The target is a DUF4123 domain-containing protein from Pseudomonas.

Target sequence: MEDTGVPAYYWALLIDGSDRDSFQALIESSFILTHERSFNELPVSQYENAQNNQHLICLISTREFNAVTVRLVTNSTDFLEAIQRQRFAVPPPWIAFEGYNPAWWGTQLQGAQGYYNDQYFLPFFTGLSEAEKRAYYARYTVTQEWAASLALIGDE

Starting minibinder sequence: MKIKRIIDFFKDFDEDDAEFFVLGLIIIHPDDPNIPAGNPEPINPEYVLEQINELIKELEKYPDNKDAQKALKILKKIKKKIEKYLKQ

Here is the predicted structure of the unmutated complex.
């Protein structure tokens, strides 16, 4: 049997800083840290599960969106599914872009706001039920103005 | 990508980790806007092979640099594994 050609996946996630320990625990439930390396002055952590020949390369950054960006490469579909089941909340626009006017939040977002909205926030938020949206709003202390702005996304 | 960053990445790299060096290039290539975020995406082996070939070309310009030669050896190994995978 060939021991090469196992598919691998890239994933960039944006999670709340308060969820970092839960994410780390999820890594450690599946993998053991084997190396810490530096690339482009950023730490890159390498993890393995030798029992099933699974690998994880992970970089964590706190430099963007007032949140934790996780960039990972893994051949473990079980780990990817475990992350998906956790449904880590994406921090909302009023956390990611403190002071941004909610009246301007819309479909013509550019630059960092557009990237955040298209790649992180909308995929997460549009998958929430109404009850889940209410819990999300309570967790992050939504204002009436932000709630009104985000309601337009769900009423398309 | 600057050659110094490539050499620094490989300095302590174990050849037994070579498979995941290729996969990590996409994570640590901060200037590639084509890598999707938000959802897991399969790595495109043809794109990775293109990146490896460019790195090999740059590293071959430094035949007397021992760290560059280490990187070159590892990249050529990974290149062969990816080429084998693509022929399946």
């Amino acid at each position: 049997m060939e021991d090469t050609g196992v598919p691998a996946y890239y994933w960039a996630l944006l999670i709340d800083g308060s969820d970092r320990d839960s994410f780390q625990a999820l890594i450690e439930s599946s993998f053991i840290l084997t190396h810490e390396r530096s690339f482009n002055e950023l730490p890159v952590s390498q993890y393995e599960n030798a029992q099933n020949n699974q690998h994880l390369i992970c970089l964590i950054s706190t430099r963007e969106f007032n949140a934790v960006t996780v960039r990972l490469v893994t051949n473990s579909t079980d780990f990817l599914e475990a992350i998906q089941r956790q449904r880590f909340a994406v921090p909302p626009p009023w956390i990611a872009f403190e002071g941004y006017n909610p009246a301007w939040w819309g479909t013509q977002l550019q630059g960092a706001q557009g990237y955040y909205n298209d790649q992180y926030f909308l995929p997460f938020f549009t998958g929430l039920s109404e009850a889940e949206k209410r819990a999300y709003y309570a967790r992050y202390t939504v204002t009436q103005e932000w709630a009104a702005s985000l309601a337009l996304i769900g009423d398309e | 990508m600057k050659i110094k960053r490539i050499i620094d990445f490989f300095k302590d790299f174990d050849e037994d980790d070579a498979e995941f060096f290729v996969l990590g290039l996409i994570i640590i290539h901060p200037d590639d806007p084509n890598i999707p975020a938000g959802n897991p995406e399969p790595i495109n082996p043809e794109y990775v092979l293109e990146q490896i070939n460019e790195l090999i070309k740059e590293l071959e310009k430094y035949p007397d640099n021992k760290d560059a030669q280490k990187a070159l050896k590892i990249l050529k190994k990974i290149k062969k594994k990816i080429e084998k995978y693509l022929k399946q």

All structures here are computed, as is every verdict on whether a change helps, harms or preserves binding; nothing is measured.

## Design 1

Does Phe9→Leu + Leu23→Gln improve binding over the starting binder, our first template?

Prediction: No; binding is neither better nor worse. In the binder's first helix, Leu9 rests against target Phe39 as Phe9 does. In its second helix, Gln23 only grazes target Thr4, Gly5 and Val6, where Leu23 has no stable contact. The template stays.

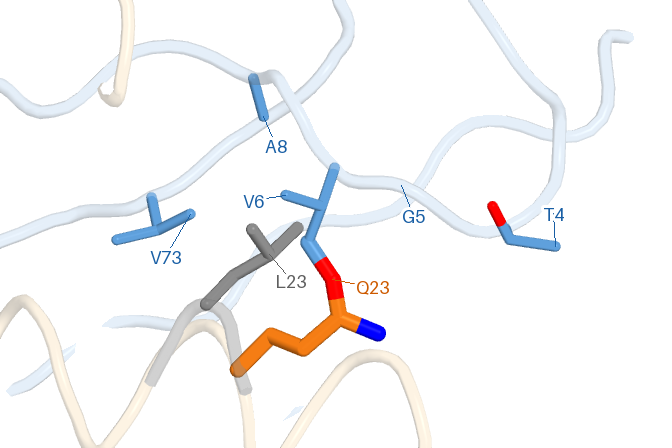
Leu23→Gln near target Thr4, Gly5 and Val6, with the old side chain gray, the new one orange and target residues blue. Dashes in these pictures mark polar contacts in a single prediction; the text counts only contacts that most of the models share.

## Design 2

Does Phe13→Ala + Gly38→Lys bring stronger binding than the template's?

Prediction: No; binding roughly matches it. Both positions lie in binder loops. Ala13 gives up most of the packing on target Arg37, and Lys38 trades backbone hydrogen bonds with target Trp11 and Ala12 for contact with Pro123. The contacts do not explain why these losses cost so little.

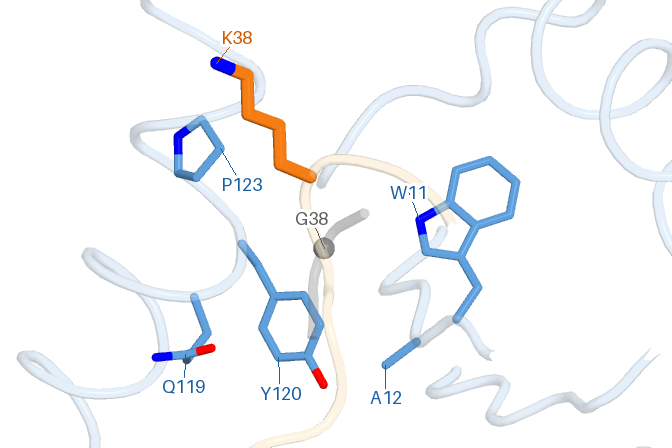
Gly38→Lys with target Trp11, Ala12 and Pro123.

## Design 3

If you tried Leu23→Ile + Ala37→Pro, what would you anticipate for binding?

Prediction: An improvement, and this becomes the template. Ile23 merely brushes target Thr4. Binder position 37 leaves target Gln119 and Tyr120 to pack on Tyr10, and takes over from binder Gly38 in pairing with the backbone of target Ala12. Proline restricts backbone motion and may brace this loop against the target's strand.

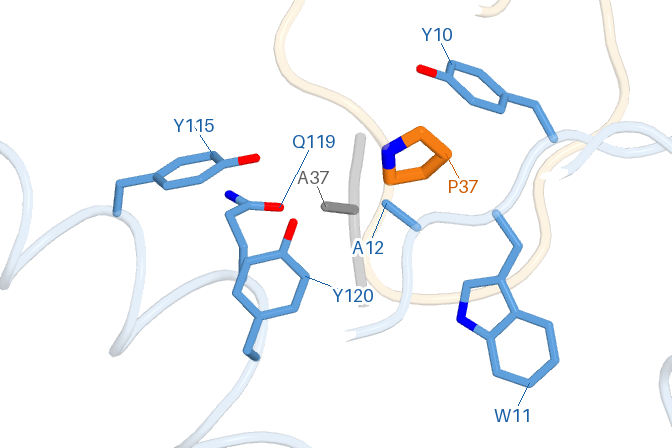
Ala37→Pro with target Tyr10, Ala12, Gln119 and Tyr120.

## Design 4

What is your call on Asp31→Glu + Pro40→Phe: keep, cut or indifferent?

Prediction: Cut; binding worsens. Binder loop residue 31 loses a faint contact with target Asn40. Phe40 adds target Tyr9 and Gln84 to proline's partners, Trp11 and Leu80, but binder Pro37 loses its backbone bond to target Ala12. The loop's shape may matter more than extra surface.

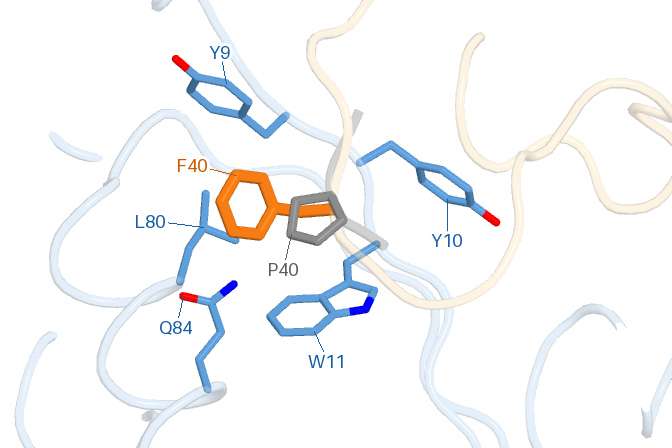
Pro40→Phe with target Tyr9, Trp11, Leu80 and Gln84.

## Design 5

Is the Leu25→Trp + Lys84→Asn variant an improvement in binding?

Prediction: No; it is about level, so the template stays. In the binder's second helix, Trp25 lies against target Phe39 just as leucine does, its bulk finding no new partner. Position 84, in the fourth helix, makes no lasting contact either way.

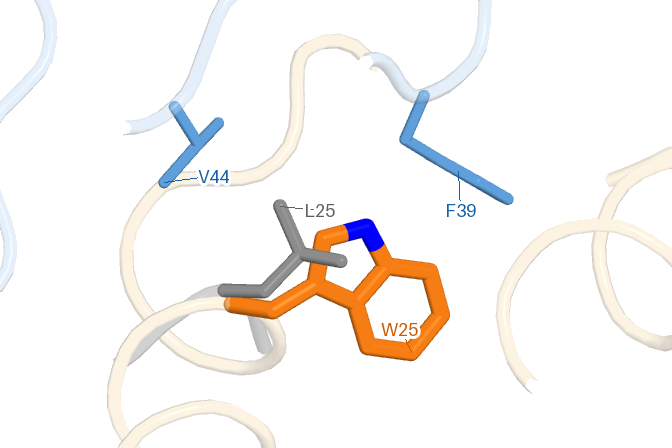
Leu25→Trp beside target Phe39 and Val44.

## Design 6

Does Phe20→Leu + Phe21→Leu strengthen binding?

Prediction: No, binding weakens. Both second-helix side chains stay hydrophobic but cover less of the target. Position 20 loses target Ala8 and Ile57, and position 21 loses Val44 and Gln46. Leucine probably leaves space unfilled, though either change could be responsible.

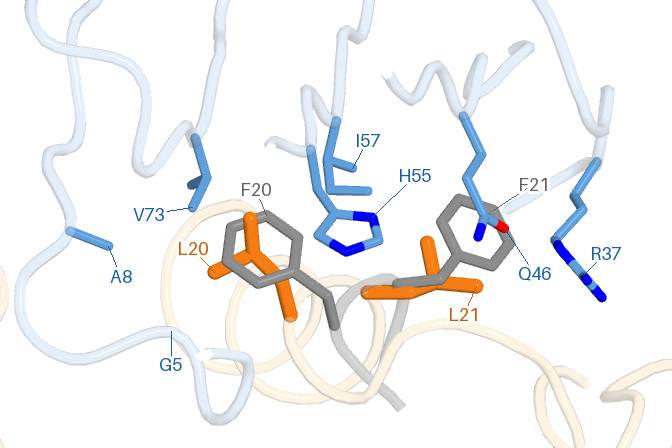
Phe20→Leu + Phe21→Leu with target Ala8, Gln46, His55 and Ile57.

## Design 7

What would you expect from Glu19→Ser + His29→Phe?

Prediction: Improved binding, giving a new template. Binder position 19 has no stable contact before or after. Just past the second helix, His29 touches only target Phe39, whereas Phe29 also reaches Asn40, Leu42, Val44 and Leu59. A nonpolar ring suits this largely hydrophobic patch and is the likelier contributor.

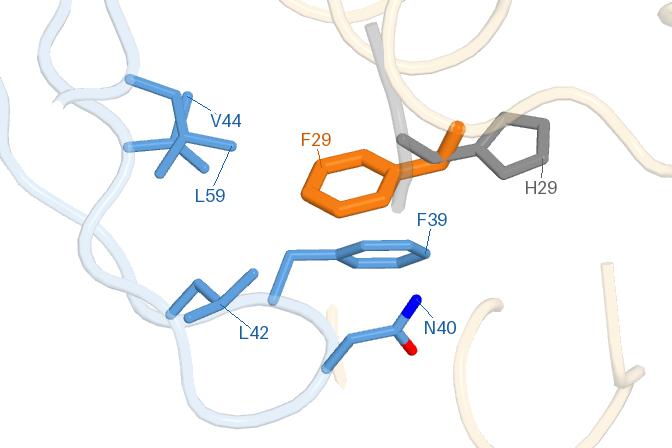
His29→Phe with target Phe39, Asn40, Leu42, Val44 and Leu59.

## Design 8

Keep, cut or indifferent: Phe9→Asp + Phe21→Val + Glu41→Asp?

Prediction: Cut; binding declines. Binder Asp9 gains a hydrogen bond to the backbone of target Asn40 but lets go of Arg37, while Val21 loses target Arg37 and Val44. Loop residue Asp41 preserves the backbone pairing with target Tyr10. Removing two rings plausibly costs more than the new bond repays.

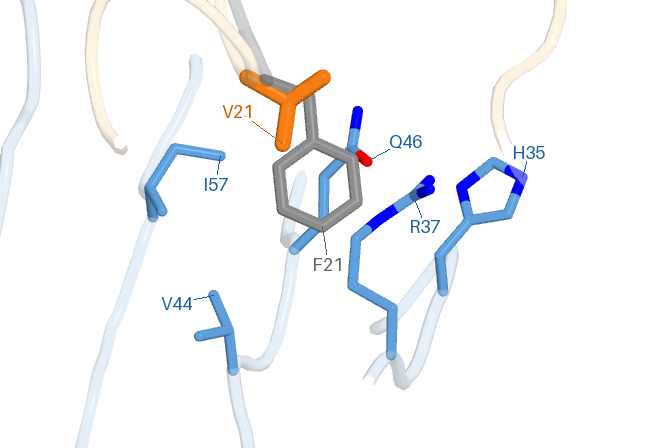
Phe21→Val with target Arg37, Val44, Gln46 and Ile57.

## Design 9

Does Ile6→Trp + Phe21→Asp + Leu25→Tyr represent an improvement in binding?

Prediction: Yes, an improvement, and all three changes enter the template. First-helix Trp6 sits against target Phe39, as isoleucine does. Asp21 exchanges the ring's packing for a hydrogen bond to target Gln46. Tyr25 keeps target Phe39 and Val44, extends to Ile57 and Gln46, and also hydrogen-bonds to Gln46. Tyrosine seems to take over ground vacated by binder Phe21, which may be why a small polar residue now fits there.

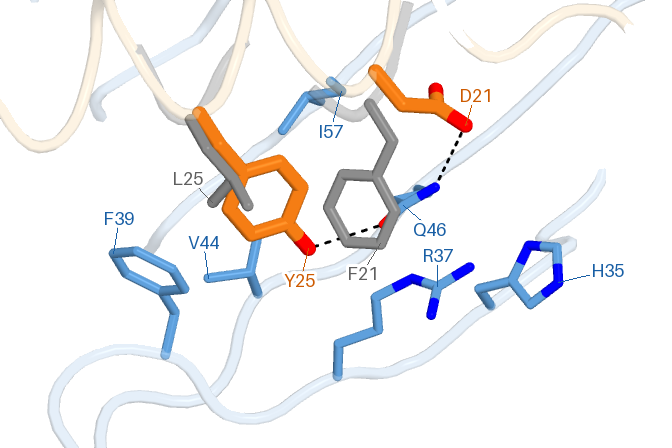
Leu25→Tyr + Phe21→Asp with target Phe39, Val44, Gln46 and Ile57.

## Design 10

Does Arg5→Phe + Phe29→Trp bind more strongly than the template?

Prediction: No, binding weakens sharply. First-helix Phe5 loses arginine's packing and hydrogen bond with target Asn40. Trp29 retains only target Phe39, losing Asn40, Val44 and Leu59, perhaps because it is too large to settle there. Binder Trp6 and Tyr25 also come off target Phe39.

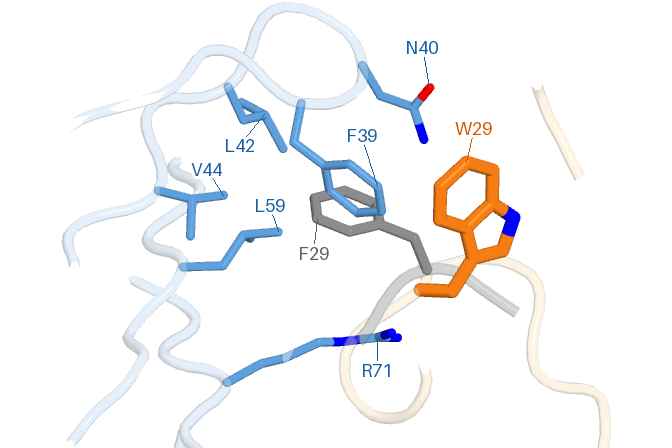
Phe29→Trp with target Phe39, Asn40, Val44 and Leu59.

## Design 11

What outcome would you anticipate from Phe20→Gln + Phe29→Met?

Prediction: A large decline in binding. Binder Phe20 nestles among target residues including His55, Ile57, Val73 and Thr74; polar Gln20 abandons them for Met1, Glu2 and Asp3 at the target's N-terminus. Flexible Met29 holds target Phe39 and Val44 but loses Asn40 and Leu59. Both sites appear to prefer a flat, nonpolar ring.

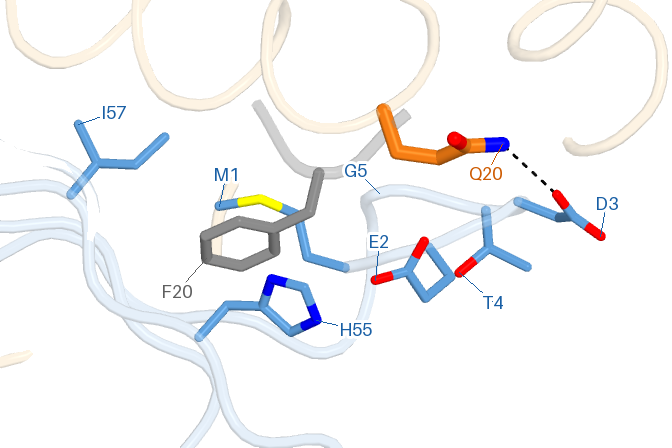
Phe20→Gln with target Met1, Glu2, Asp3, His55 and Ile57.

## Design 12

What is your call on Phe20→Lys + Ile28→Lys + Pro37→Val?

Prediction: Cut; binding worsens greatly, and the binder shifts on the target. Lys20 forms a salt bridge with target Glu48 but keeps only His55 of its former partners. Second-helix Lys28 withdraws from target Ile57, Leu59 and Val73, and Val37 loses the backbone pairing with target Ala12. Charges are probably unwelcome on this hydrophobic face.

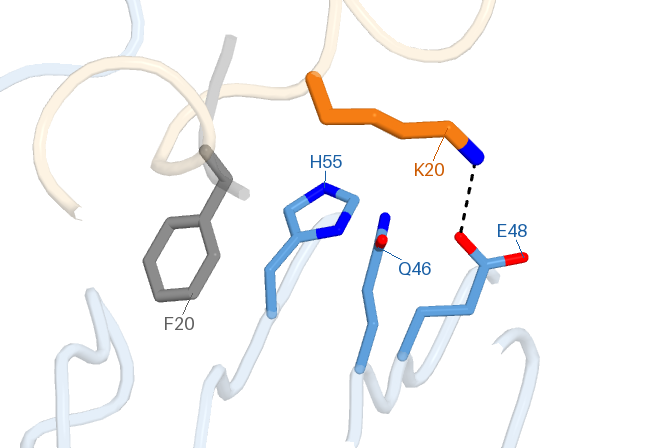
Phe20→Lys near target Glu48 and His55, with the old binder laid onto the new pose.

## Design 13

Is Arg5→Asp + Trp6→Phe an improvement in binding?

Prediction: No, a regression. Both first-helix positions still touch target Phe39. Asp5 hydrogen-bonds to the backbone of target Asn40 but no longer packs against that residue. Its short reach, or the smaller ring at binder position 6, could be the cause.

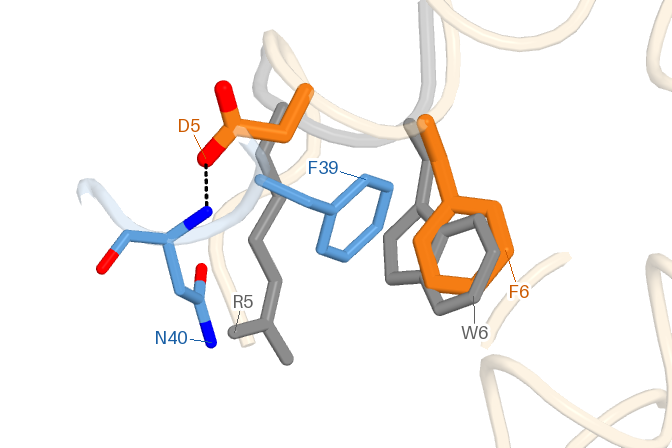
Arg5→Asp + Trp6→Phe beside target Phe39 and Asn40.

## Design 14

Does Ser19→Thr + Asn39→Lys bring about stronger binding?

Prediction: Yes, stronger binding results, and this becomes the template. Second-helix Thr19 lies against target Thr4, as Ser19 does in the preceding template. Loop residue Lys39, like asparagine, only skims target Tyr10 and Trp11. The contacts do not account for the gain.

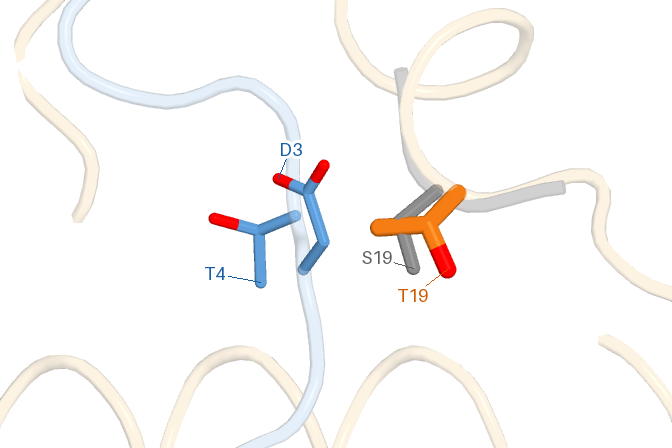
Ser19→Thr near target Asp3 and Thr4.

## Design 15

If you tried Arg5→Ala + Trp6→Phe + Glu41→Gln, how would binding respond?

Prediction: A decline. Binder Ala5 and Phe6 stay on target Phe39, and Gln41 keeps the backbone pairing with target Tyr10. Alanine, however, neither packs on nor hydrogen-bonds to target Asn40, and binder Phe29 loses that residue too. A looser hold on Asn40 may contribute.

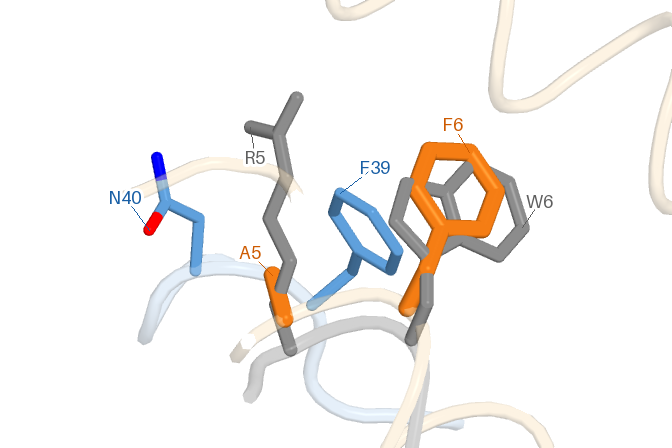
Arg5→Ala + Trp6→Phe beside target Phe39 and Asn40.

## Design 16

Would you keep or cut Arg5→Glu + Phe9→Tyr, or be indifferent?

Prediction: Indifferent; binding is flat, and the template stays. Despite the reversed charge, binder Glu5 still packs on target Phe39 and Asn40, and hydrogen-bonds to the latter's backbone. Tyr9 preserves the ring's contacts with target Arg37 and Phe39. Reach may count for more than charge at position 5.

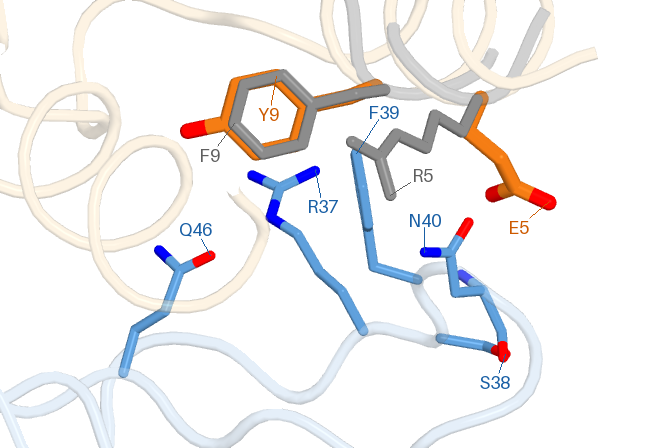
Arg5→Glu + Phe9→Tyr with target Arg37, Phe39 and Asn40.

## Design 17

Does Arg5→Asp + Glu41→His improve binding?

Prediction: No, binding regresses. Binder His41 maintains the backbone pairing with target Tyr10. Asp5 again bonds to the backbone of target Asn40 without packing on it. This time binder Trp6 is intact, which adds to the suspicion that aspartate is too short, though His41 could share the blame.

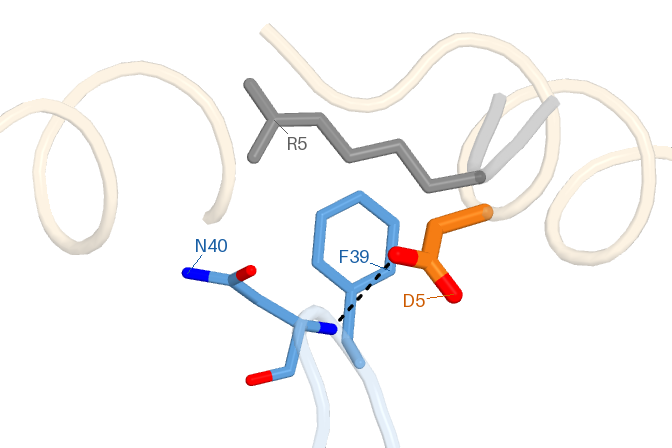
Arg5→Asp beside target Phe39 and Asn40.

## Design 18

Does Tyr25→Asp + Pro40→Val yield stronger binding than the template's?

Prediction: No, binding falls steeply. Binder Asp25 gains a salt bridge with target Arg37 but forfeits packing on Phe39, Val44, Gln46 and Ile57, along with the hydrogen bond to Gln46. Val40 keeps target Trp11 and Leu80 and adds Tyr9, but lacks proline's rigidity. Losing the tyrosine is probably the heavier cost.

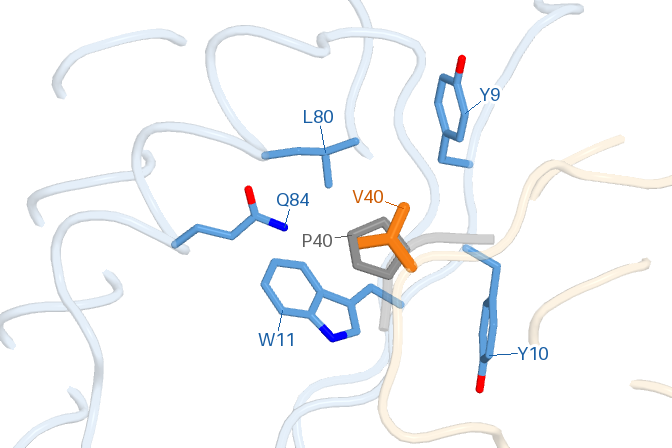
Pro40→Val with target Tyr9, Trp11 and Leu80.

## What this target wants

Design 14 is the best overall, predicted to bind far better than the start, with a confidently modelled interface. It carries Ile6→Trp + Glu19→Thr + Phe21→Asp + Leu23→Ile + Leu25→Tyr + His29→Phe + Ala37→Pro + Asn39→Lys.

Final sequence: MKIKRWIDFFKDFDEDDATFDVIGYIIIFPDDPNIPPGKPEPINPEYVLEQINELIKELEKYPDNKDAQKALKILKKIKKKIEKYLKQ

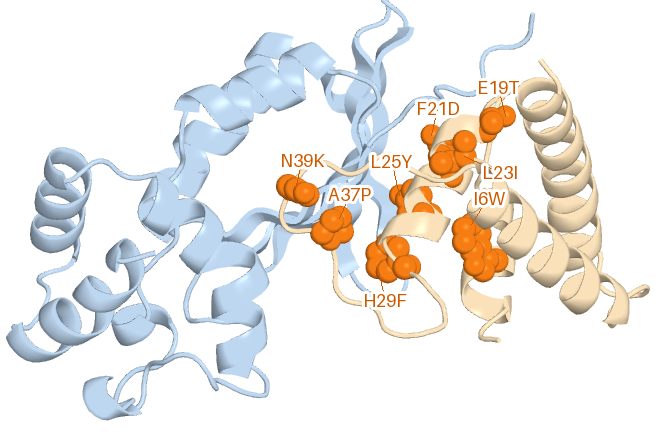
The whole final complex, with the target pale blue, the binder pale orange and side chains that differ from the start as orange spheres.

Because changes come in groups, each position's role is inferred. The predictions favor a largely hydrophobic face along the binder's second helix and just beyond it: Phe20 against target His55, Ile57 and Val73, Ile28 against Ile57, Leu59 and Val73, and Phe29 against Phe39, Val44 and Leu59. Binder Tyr25 combines packing with a hydrogen bond to target Gln46, supported by Asp21.

In the first helix, they favor a long polar side chain at position 5 to reach target Asn40, with Trp6 against target Phe39. Along the target strand from Tyr9 to Ala12, they favor backbone pairing by a binder loop with prolines at 37 and 40.

They disfavor short residues at binder position 5, replacing Phe20, Phe29 or Pro40, and trading hydrophobic packing for a salt bridge at position 20 or 25.